Engineer: The target is a Roadblock/LAMTOR2 domain-containing protein from Bacteria candidate phyla.

Target sequence: MEQNGEEYKKILTEIIQKQIIILGPDIAIIKARNVVSLTITDDGTVTAIEGDPRPALQQLIDEYVSLSGLIVKKTMEPLLAKYPSIKVPNPVLKA

Starting binder: PSRLMRRLARYRRAIAGARTGYDALALLREAVEEVDRPEVRREGQNLYRFLADVVREDLARGAPESRLVQLVVEAADVLMEQVEAAENQ

Predicted structure:
Amino acid sequence: MEQNGEEYKKILTEIIQKQIIILGPDIAIIKARNVVSLTITDDGTVTAIEGDPRPALQQLIDEYVSLSGLIVKKTMEPLLAKYPSIKVPNPVLKA
Amino acid sequence: PSRLMRRLARYRRAIAGARTGYDALALLREAVEEVDRPEVRREGQNLYRFLADVVREDLARGAPESRLVQLVVEAADVLMEQVEAAENQ
């Protein structure tokens, strides 16, 4: 789990970068920074994760879903396919 | 809310009433062109292009038009958030 921390930083960065394209950098970064365990650069790169990365991933997804759940679902499907070892615990993405 | 935000709210209602995903997309495109700040308008244009691709792909897979319209309604909400954020800076 901790040995895959780089993989979690990578998927978190890809999520944020995709949302920068869709939402614009201002909204995407503000929402990402609500996830307090993440250290995030101004260009949306995740450089550190404090604690368990699984809750951090869920929290980041929840931040974006609050505005645009259907759009987030559409962007997340191909990203999660790239990282088959990463599981999203909240079933709200299945809807 | 600003005059622009009120106009975007009218676009959102019109989008929600559209019969097809393509009709909803046309209204979203019009709403994006109402945005006066060029950088925010460019963000809206990027959003529109993403939605146009998704609608095209989902329609080809047989998604119901009501689902496609709802997706574009979410995009209208995103556009309004982009505009509101810019107006508060």
């Amino acid at each position: 789990m901790e040995q895959n921390g780089e993989e979690y930083k990578k998927i978190l960065t890809e999520i944020i970068q995709k949302q920068i394209i869709i939402l614009g950098p201002d909204i995407a970064i503000i929402k990402a920074r609500n996830v307090v365990s993440l250290t995030i650069t101004d260009d949306g790169t995740v450089t550190a994760i404090e604690g368990d990365p699984r809750p951090a991933l869920q929290q980041l997804i929840d931040e974006y879903v609050s505005l645009s759940g259907l759009i987030v679902k559409k962007t997340m499907e191909p990203l999660l396919a790239k990282y088959p070892s990463i599981k999203v615990p909240n079933p709200v993405l299945k809807a | 809310p600003s005059r622009l935000m009120r106009r975007l709210a009218r676009y959102r209602r019109a989008i929600a009433g559209a019969r097809t995903g393509y009709d909803a997309l046309a209204l979203l495109r019009e709403a994006v062109e109402e945005v006066d700040r060029p950088e925010v308008r460019r963000e809206g244009q990027n959003l529109y292009r993403f939605l146009a691709d998704v609608v095209r792909e989902d329609l080809a897979r047989g998604a119901p038009e009501s689902r496609l319209v709802q997706l574009v309604v979410e995009a209208a909400d995103v556009l309004m958030e982009q505009v509101e954020a810019a107006e508060n800076q």

Analyst: Every structure and effect here is a computed prediction, with no laboratory measurement behind it.

Engineer: The first candidate is A75F+E81Y, in binder helix 4. Ala75 grazes target Ile71, and Glu81 rests against target Ile27 and Leu67. What happens?

Analyst: The predicted effect is strongly negative, and the binder has no reliable placement. Two aromatic rings may crowd the interface, but neither mutation can be blamed alone.

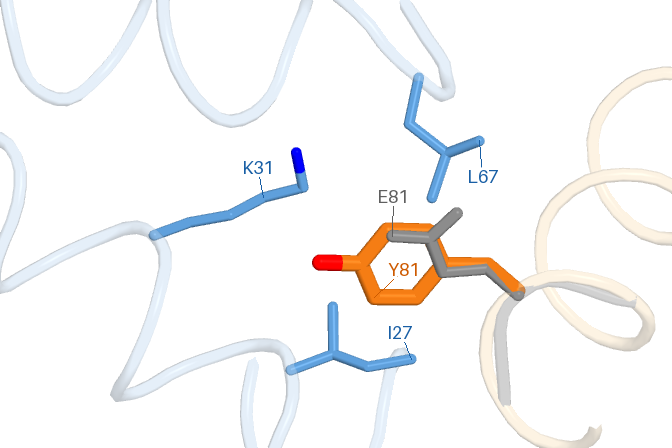
E81Y, overlaid on the parent's pose near target Ile27, Lys31 and Leu67, with the old side chain gray, the new one orange and target residues blue. Dashes in these pictures mark polar contacts in a single prediction; the text follows the consensus of the predictions, so the two can differ.

Engineer: And Q82I? Gln82, in helix 4, hydrogen-bonds to the backbone of target Ile22 and Leu23, and touches target Leu23 and Ile27.

Analyst: It has a large negative predicted effect, leaving the docking uncertain. Isoleucine's side chain cannot hydrogen-bond, and this spot probably prefers a polar group.

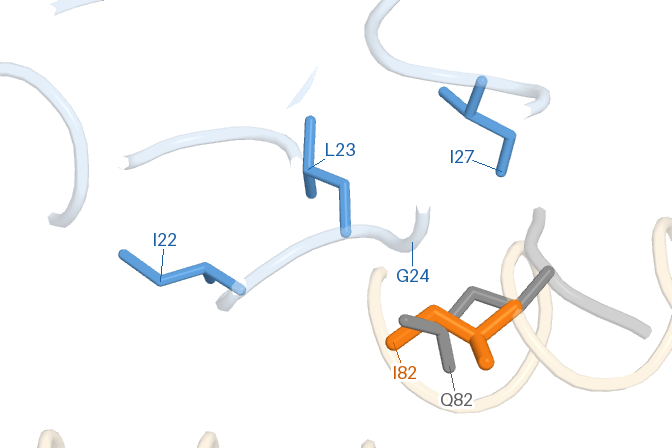
Q82I beside target Ile22, Leu23 and Ile27.

Engineer: Gln70, also in helix 4, lies against target Leu70. What does Q70Y do?

Analyst: The predicted effect is negative. Tyrosine keeps that contact, but binder Val78 loses target Leu67, so the ring may disturb packing farther along the helix.

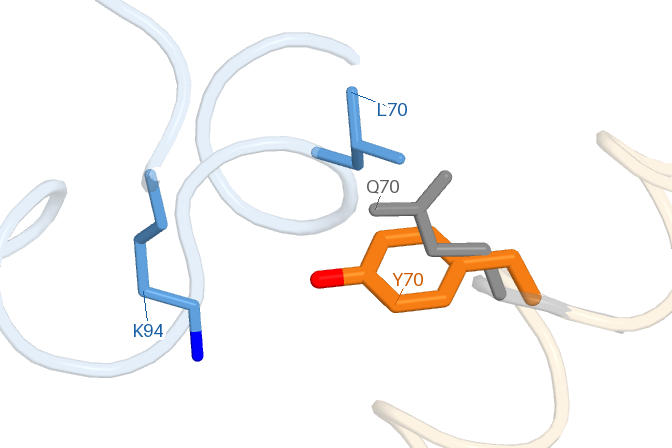
Q70Y with target Leu70 and Lys94.

Engineer: What about A85I? Ala85, near the end of helix 4, only brushes target Ile27.

Analyst: Here the predicted effect is positive, and this candidate becomes the parent. Ile85 reaches target Asp26 and Ile27. The larger hydrophobic side chain plausibly buries enough surface to offset lost packing of binder Gln70 on target Leu70 and binder Gln82 on target Leu23.

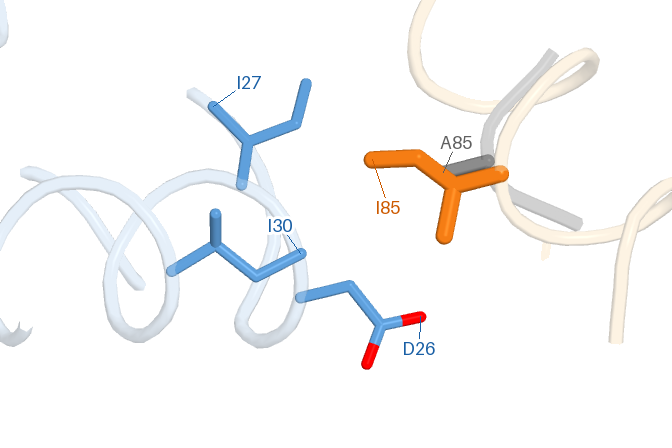
A85I facing target Asp26, Ile27 and Ile30.

Engineer: In this parent, Glu81 touches target Ile27, and Ile85 covers target Asp26 and Ile27. How does E81W+I85A fare?

Analyst: The predicted effect is sharply negative. Trp81 meets target Ile27 and Leu67, but Ala85 holds no lasting contact, and binder Val78 loses target Leu67. Giving up the isoleucine probably hurts, and the tryptophan may add to the cost.

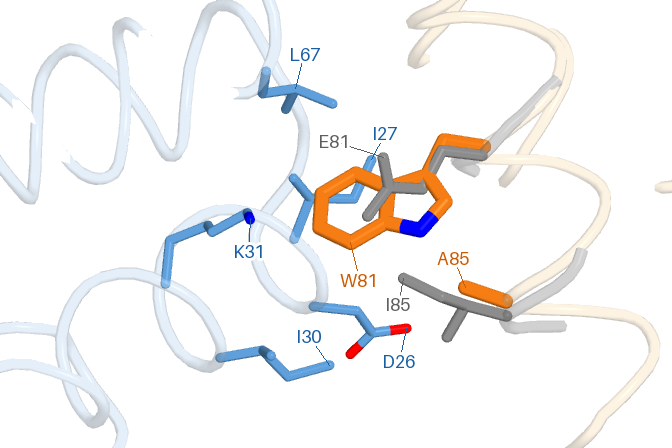
E81W+I85A near target Asp26, Ile27 and Leu67.

Engineer: Binder Gln82 still hydrogen-bonds to the backbone of target Leu23. What comes of Q82Y?

Analyst: A strongly negative predicted effect, with no dependable arrangement of the complex. Tyrosine is probably too bulky here, with its polar tip too far out to replace the amide.

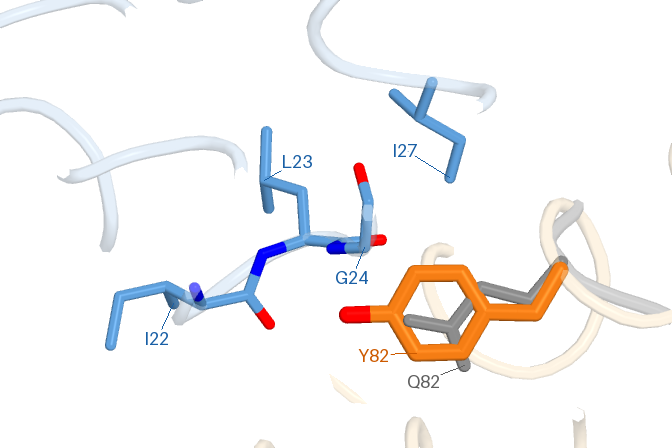
Q82Y, overlaid on the parent's pose near target Ile22, Leu23 and Ile27.

Engineer: And L51Y+V78F? Leu51 in helix 3 contacts target Ile71, while Val78 in helix 4 contacts target Leu23 and Leu67.

Analyst: Together their predicted effect is negative. Phe78 keeps valine's partners and adds target Ser68 and Ile71, but Tyr51 only skims the surface. The salt bridge to target Lys74 passes from binder Asp58 to Glu57, suggesting that the added bulk shifts helix 3.

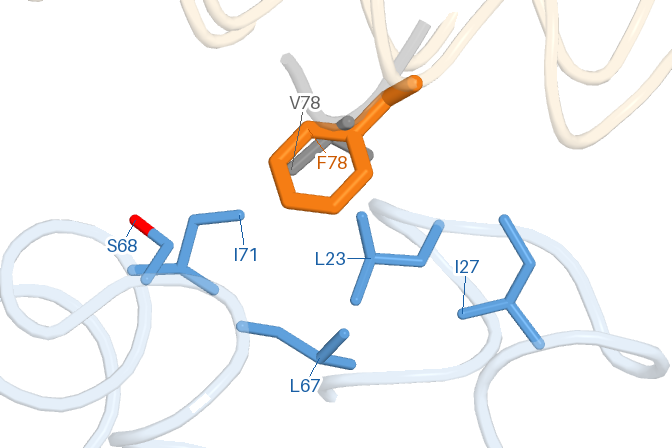
V78F among target Leu23, Leu67, Ser68 and Ile71.

Engineer: What if binder Leu51, against target Ile71, changes alone, as L51Q?

Analyst: The predicted effect is heavily negative, and no convincing pose emerges. A polar amide is likely a poor substitute for leucine against this hydrophobic surface.

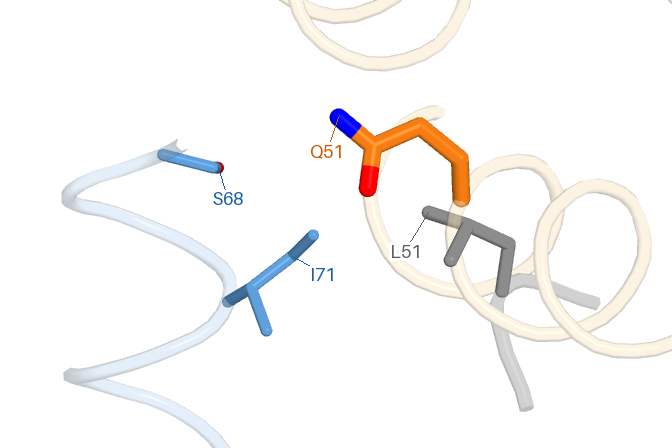
L51Q beside target Ser68 and Ile71.

Engineer: Next is E43D+E74L. Glu43 in helix 3 sits near the like-charged target Asp26. Glu74 in helix 4 nestles against target Ser68 through Ile71, hydrogen-bonding to the backbone of Gly69, Leu70 and Ile71.

Analyst: That gives a large negative predicted effect and a different pose. Leu74 has no stable contact, while Asp43 now hydrogen-bonds to target Ser68 and the backbone of Gly69 and Leu70. A target helix begins there, and its exposed backbone NH groups seem to favor a carboxylate.

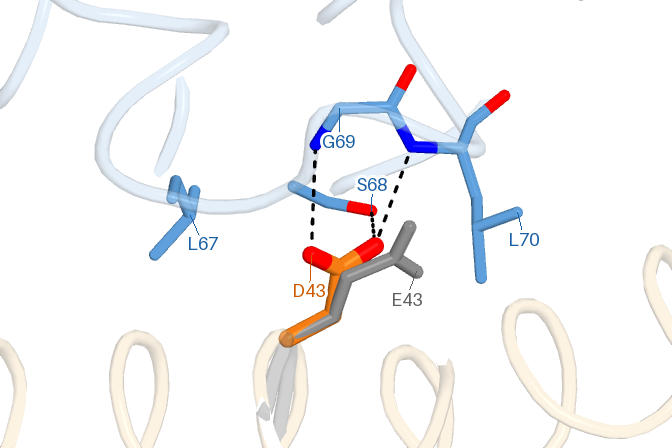
E43D near target Ser68, Gly69 and Leu70, with the parent overlaid on the new pose.

Engineer: Leu47, in helix 3, lightly touches target Ile22 and Ile71. How does L47P do?

Analyst: Its predicted effect is strongly negative, with the binder's position unresolved. Proline lacks a backbone NH and probably distorts this contact-bearing helix.

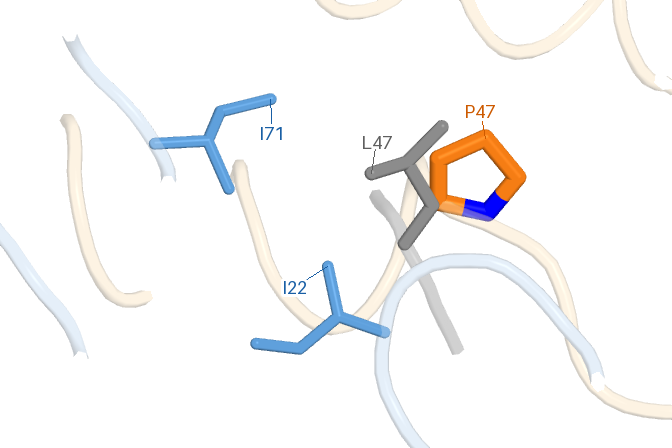
L47P near target Ile22 and Ile71.

Engineer: Take E43I+Q82L. Binder Glu43 is near target Asp26, and binder Gln82 bonds to the backbone of target Leu23.

Analyst: The pair's predicted effect is steeply negative. Ile43 lies against target Leu23 and Gly24, and Leu82 against target Ile27, while binder Ile85 loses target Asp26. The new packing apparently cannot replace the hydrogen bond, though either mutation could contribute.

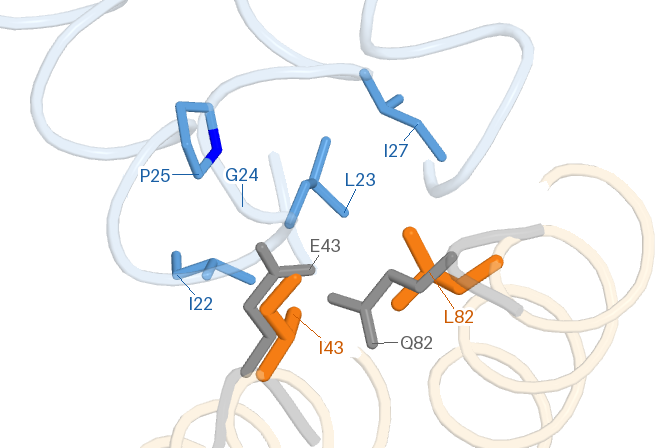
E43I+Q82L with target Leu23, Gly24 and Ile27.

Engineer: How about R61I+A75G? Arg61 in helix 3 is close to another positive charge, target Lys74, and binder Ala75 grazes target Ile71.

Analyst: The predicted effect is positive, so both mutations join the parent. Ile61 makes no persistent contact, and Gly75 still just grazes target Ile71. Relief of repulsion is plausible, but binder Arg67 now approaches target Lys73, and neither mutation is tested alone.

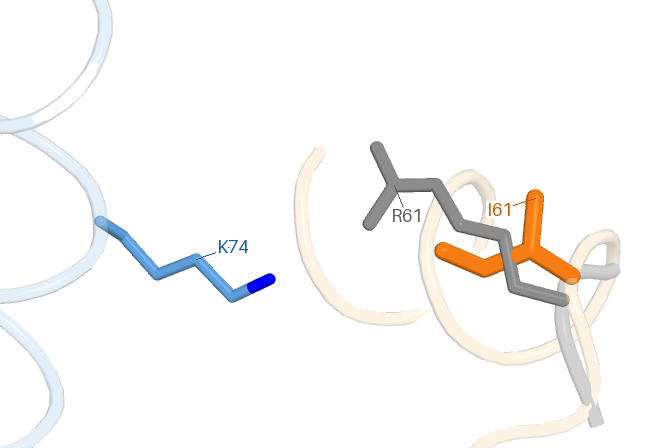
R61I near target Lys74.

Engineer: E39R+N46I changes helix 3, where Glu39 has no regular target partner and Asn46 brushes target Ile21. What follows?

Analyst: A positive predicted effect, making this the new parent. Arg39 forms a salt bridge with target Asp26, Ile46 settles against target Ile21, and binder Arg67 is no longer near target Lys73. Both charge pairing and hydrophobic burial may help.

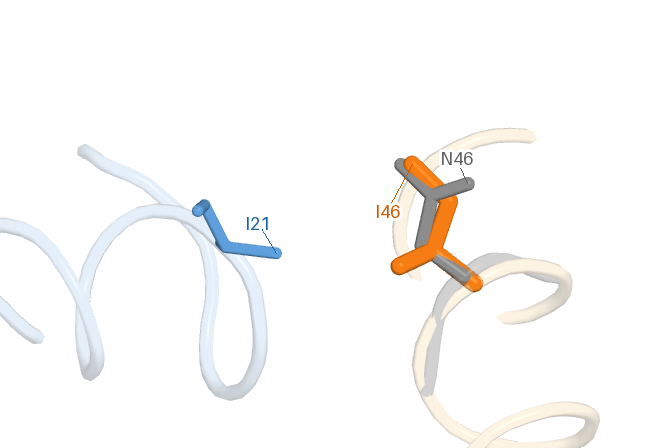
N46I beside target Ile21.

Engineer: And L51Y+V78S? Binder Leu51 meets target Ile71, and binder Val78 meets target Leu23 and Leu67.

Analyst: The predicted effect is strongly negative, without a trustworthy pose. Tyr51 still allows docking when paired with Phe78 in an earlier parent, which hints that small, polar serine gives up important hydrophobic packing.

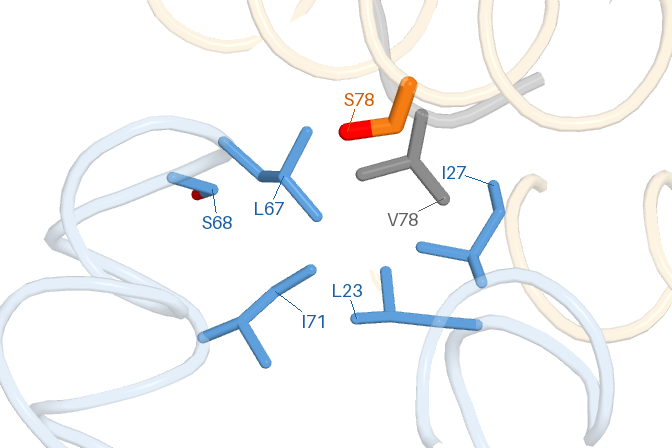
V78S among target Leu23, Leu67 and Ile71.

Engineer: What does E74I do alone? Binder Glu74 hydrogen-bonds to the backbone of target Gly69, Leu70 and Ile71.

Analyst: It has a large negative predicted effect, and the binder cannot be placed with confidence. Isoleucine cannot cap the start of that target helix, which likely explains the loss.

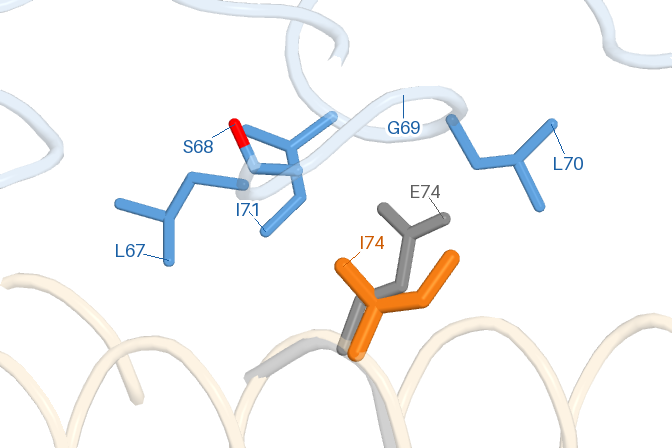
E74I at target Gly69, Leu70 and Ile71.

Engineer: And the combination Q70Y+E74I? Binder Gln70 touches target Leu70, beside the backbone that binder Glu74 holds.

Analyst: The predicted effect is again strongly negative. Tyr70 has no settled contact, Ile74 touches only target Ser68, and binder Leu71, Glu81 and Ile85 each lose packing. The missing helix cap is probably the main cause.

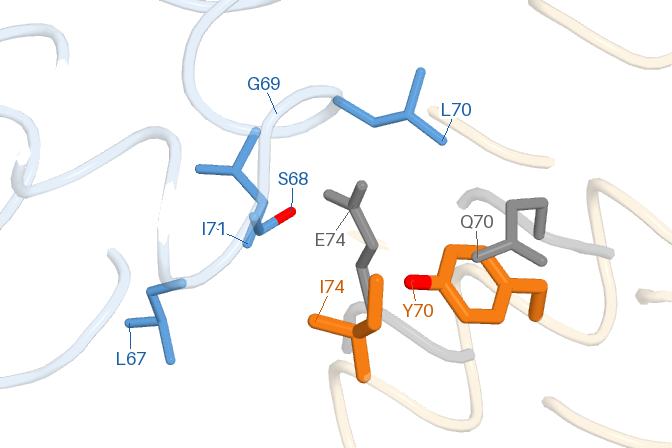
Q70Y+E74I near target Leu67 through Ile71.

Engineer: Consider E43Q+Q82D. Binder Glu43 now skims target Gly24 and Pro25, while binder Gln82 bonds to the backbone of target Leu23.

Analyst: The predicted effect is about neutral, so the parent stays. Gln43 hydrogen-bonds to the backbone of target Ile21 and Ile22 and touches target Leu23 and Gly24. Asp82 contacts target Ile27 but sits near the like-charged target Asp26. A gain at one position may cancel a loss at the other.

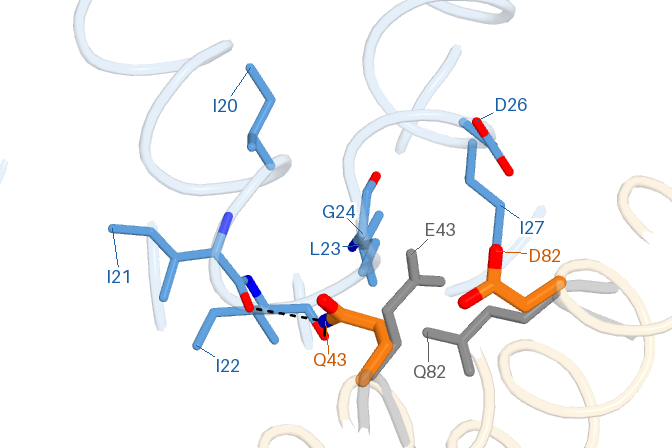
E43Q+Q82D with target Ile21, Ile22, Leu23, Asp26 and Ile27.

Engineer: What of G21A+E87R? Neither Gly21 in binder helix 2 nor Glu87 in helix 4 consistently touches the target.

Analyst: There is essentially no predicted effect, and the parent is kept. The new residues also stay clear of the target, which probably explains it.

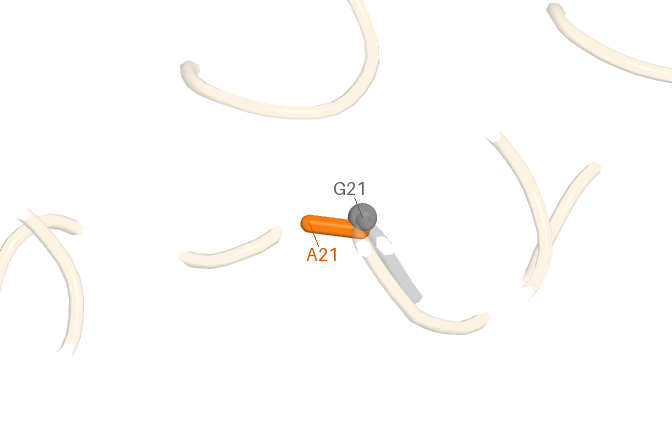
G21A, with no target residue close enough to draw.

Engineer: And F50S+D77I? Phe50 in helix 3 presses against target Ile22 and Thr75, while Asp77 in helix 4 just reaches target Leu67.

Analyst: The predicted effect is severely negative, and the docking is uncertain. Losing the aromatic ring's packing seems the likelier cause, although the mutations are not separated.

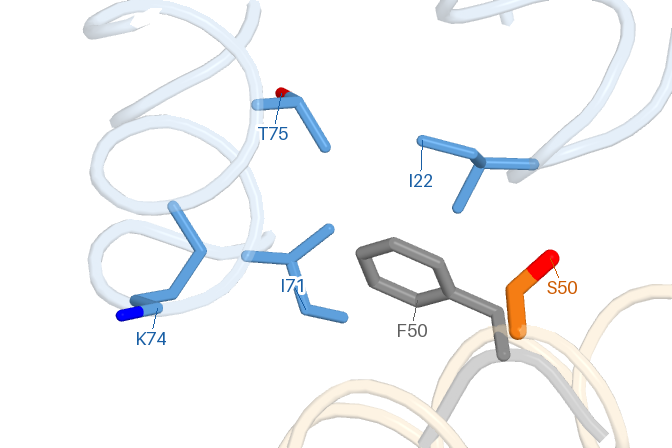
F50S near target Ile22, Ile71, Lys74 and Thr75.

Engineer: Which candidate is best overall?

Analyst: The one carrying E39R+N46I+R61I+A75G+A85I. It ranks far above the start, with a confidently predicted interface.

Its sequence: PSRLMRRLARYRRAIAGARTGYDALALLREAVEEVDRPRVRREGQILYRFLADVVREDLAIGAPESRLVQLVVEGADVLMEQVEIAENQ

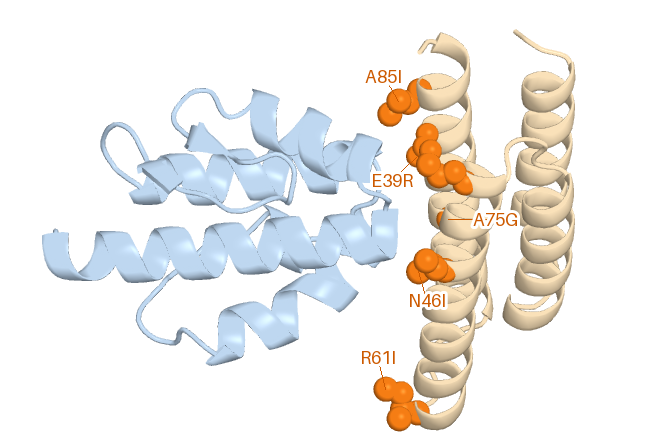
The whole final complex, with the target pale blue, the binder pale orange and side chains that differ from the start as orange spheres.

Engineer: What does this target want from a binder?

Analyst: The predictions favor a hydrophobic face on helices 3 and 4, anchored by hydrogen bonds to the target's backbone. Binder position 74 wants a carboxylate for target Gly69 through Ile71, and position 82 favors glutamine for target Leu23.

Around those anchors, the favored nonpolar residues are Ile46 on target Ile21, Phe50 on target Ile22 and Thr75, Leu51 and Leu71 on target Ile71, Val78 on target Leu23 and Leu67, and Ile85 on target Asp26, Ile27 and Ile30. At the edges, binder Arg39 and Asp58 pair with target Asp26 and Lys74, respectively.

The predictions disfavor hydrophobic replacements at binder positions 74 and 82, glutamine at 51, tyrosine at 70 and proline within helix 3. On evidence from paired mutations only, they also argue against serine at 50 or 78 and aromatic rings at 51, 75, 78 or 81.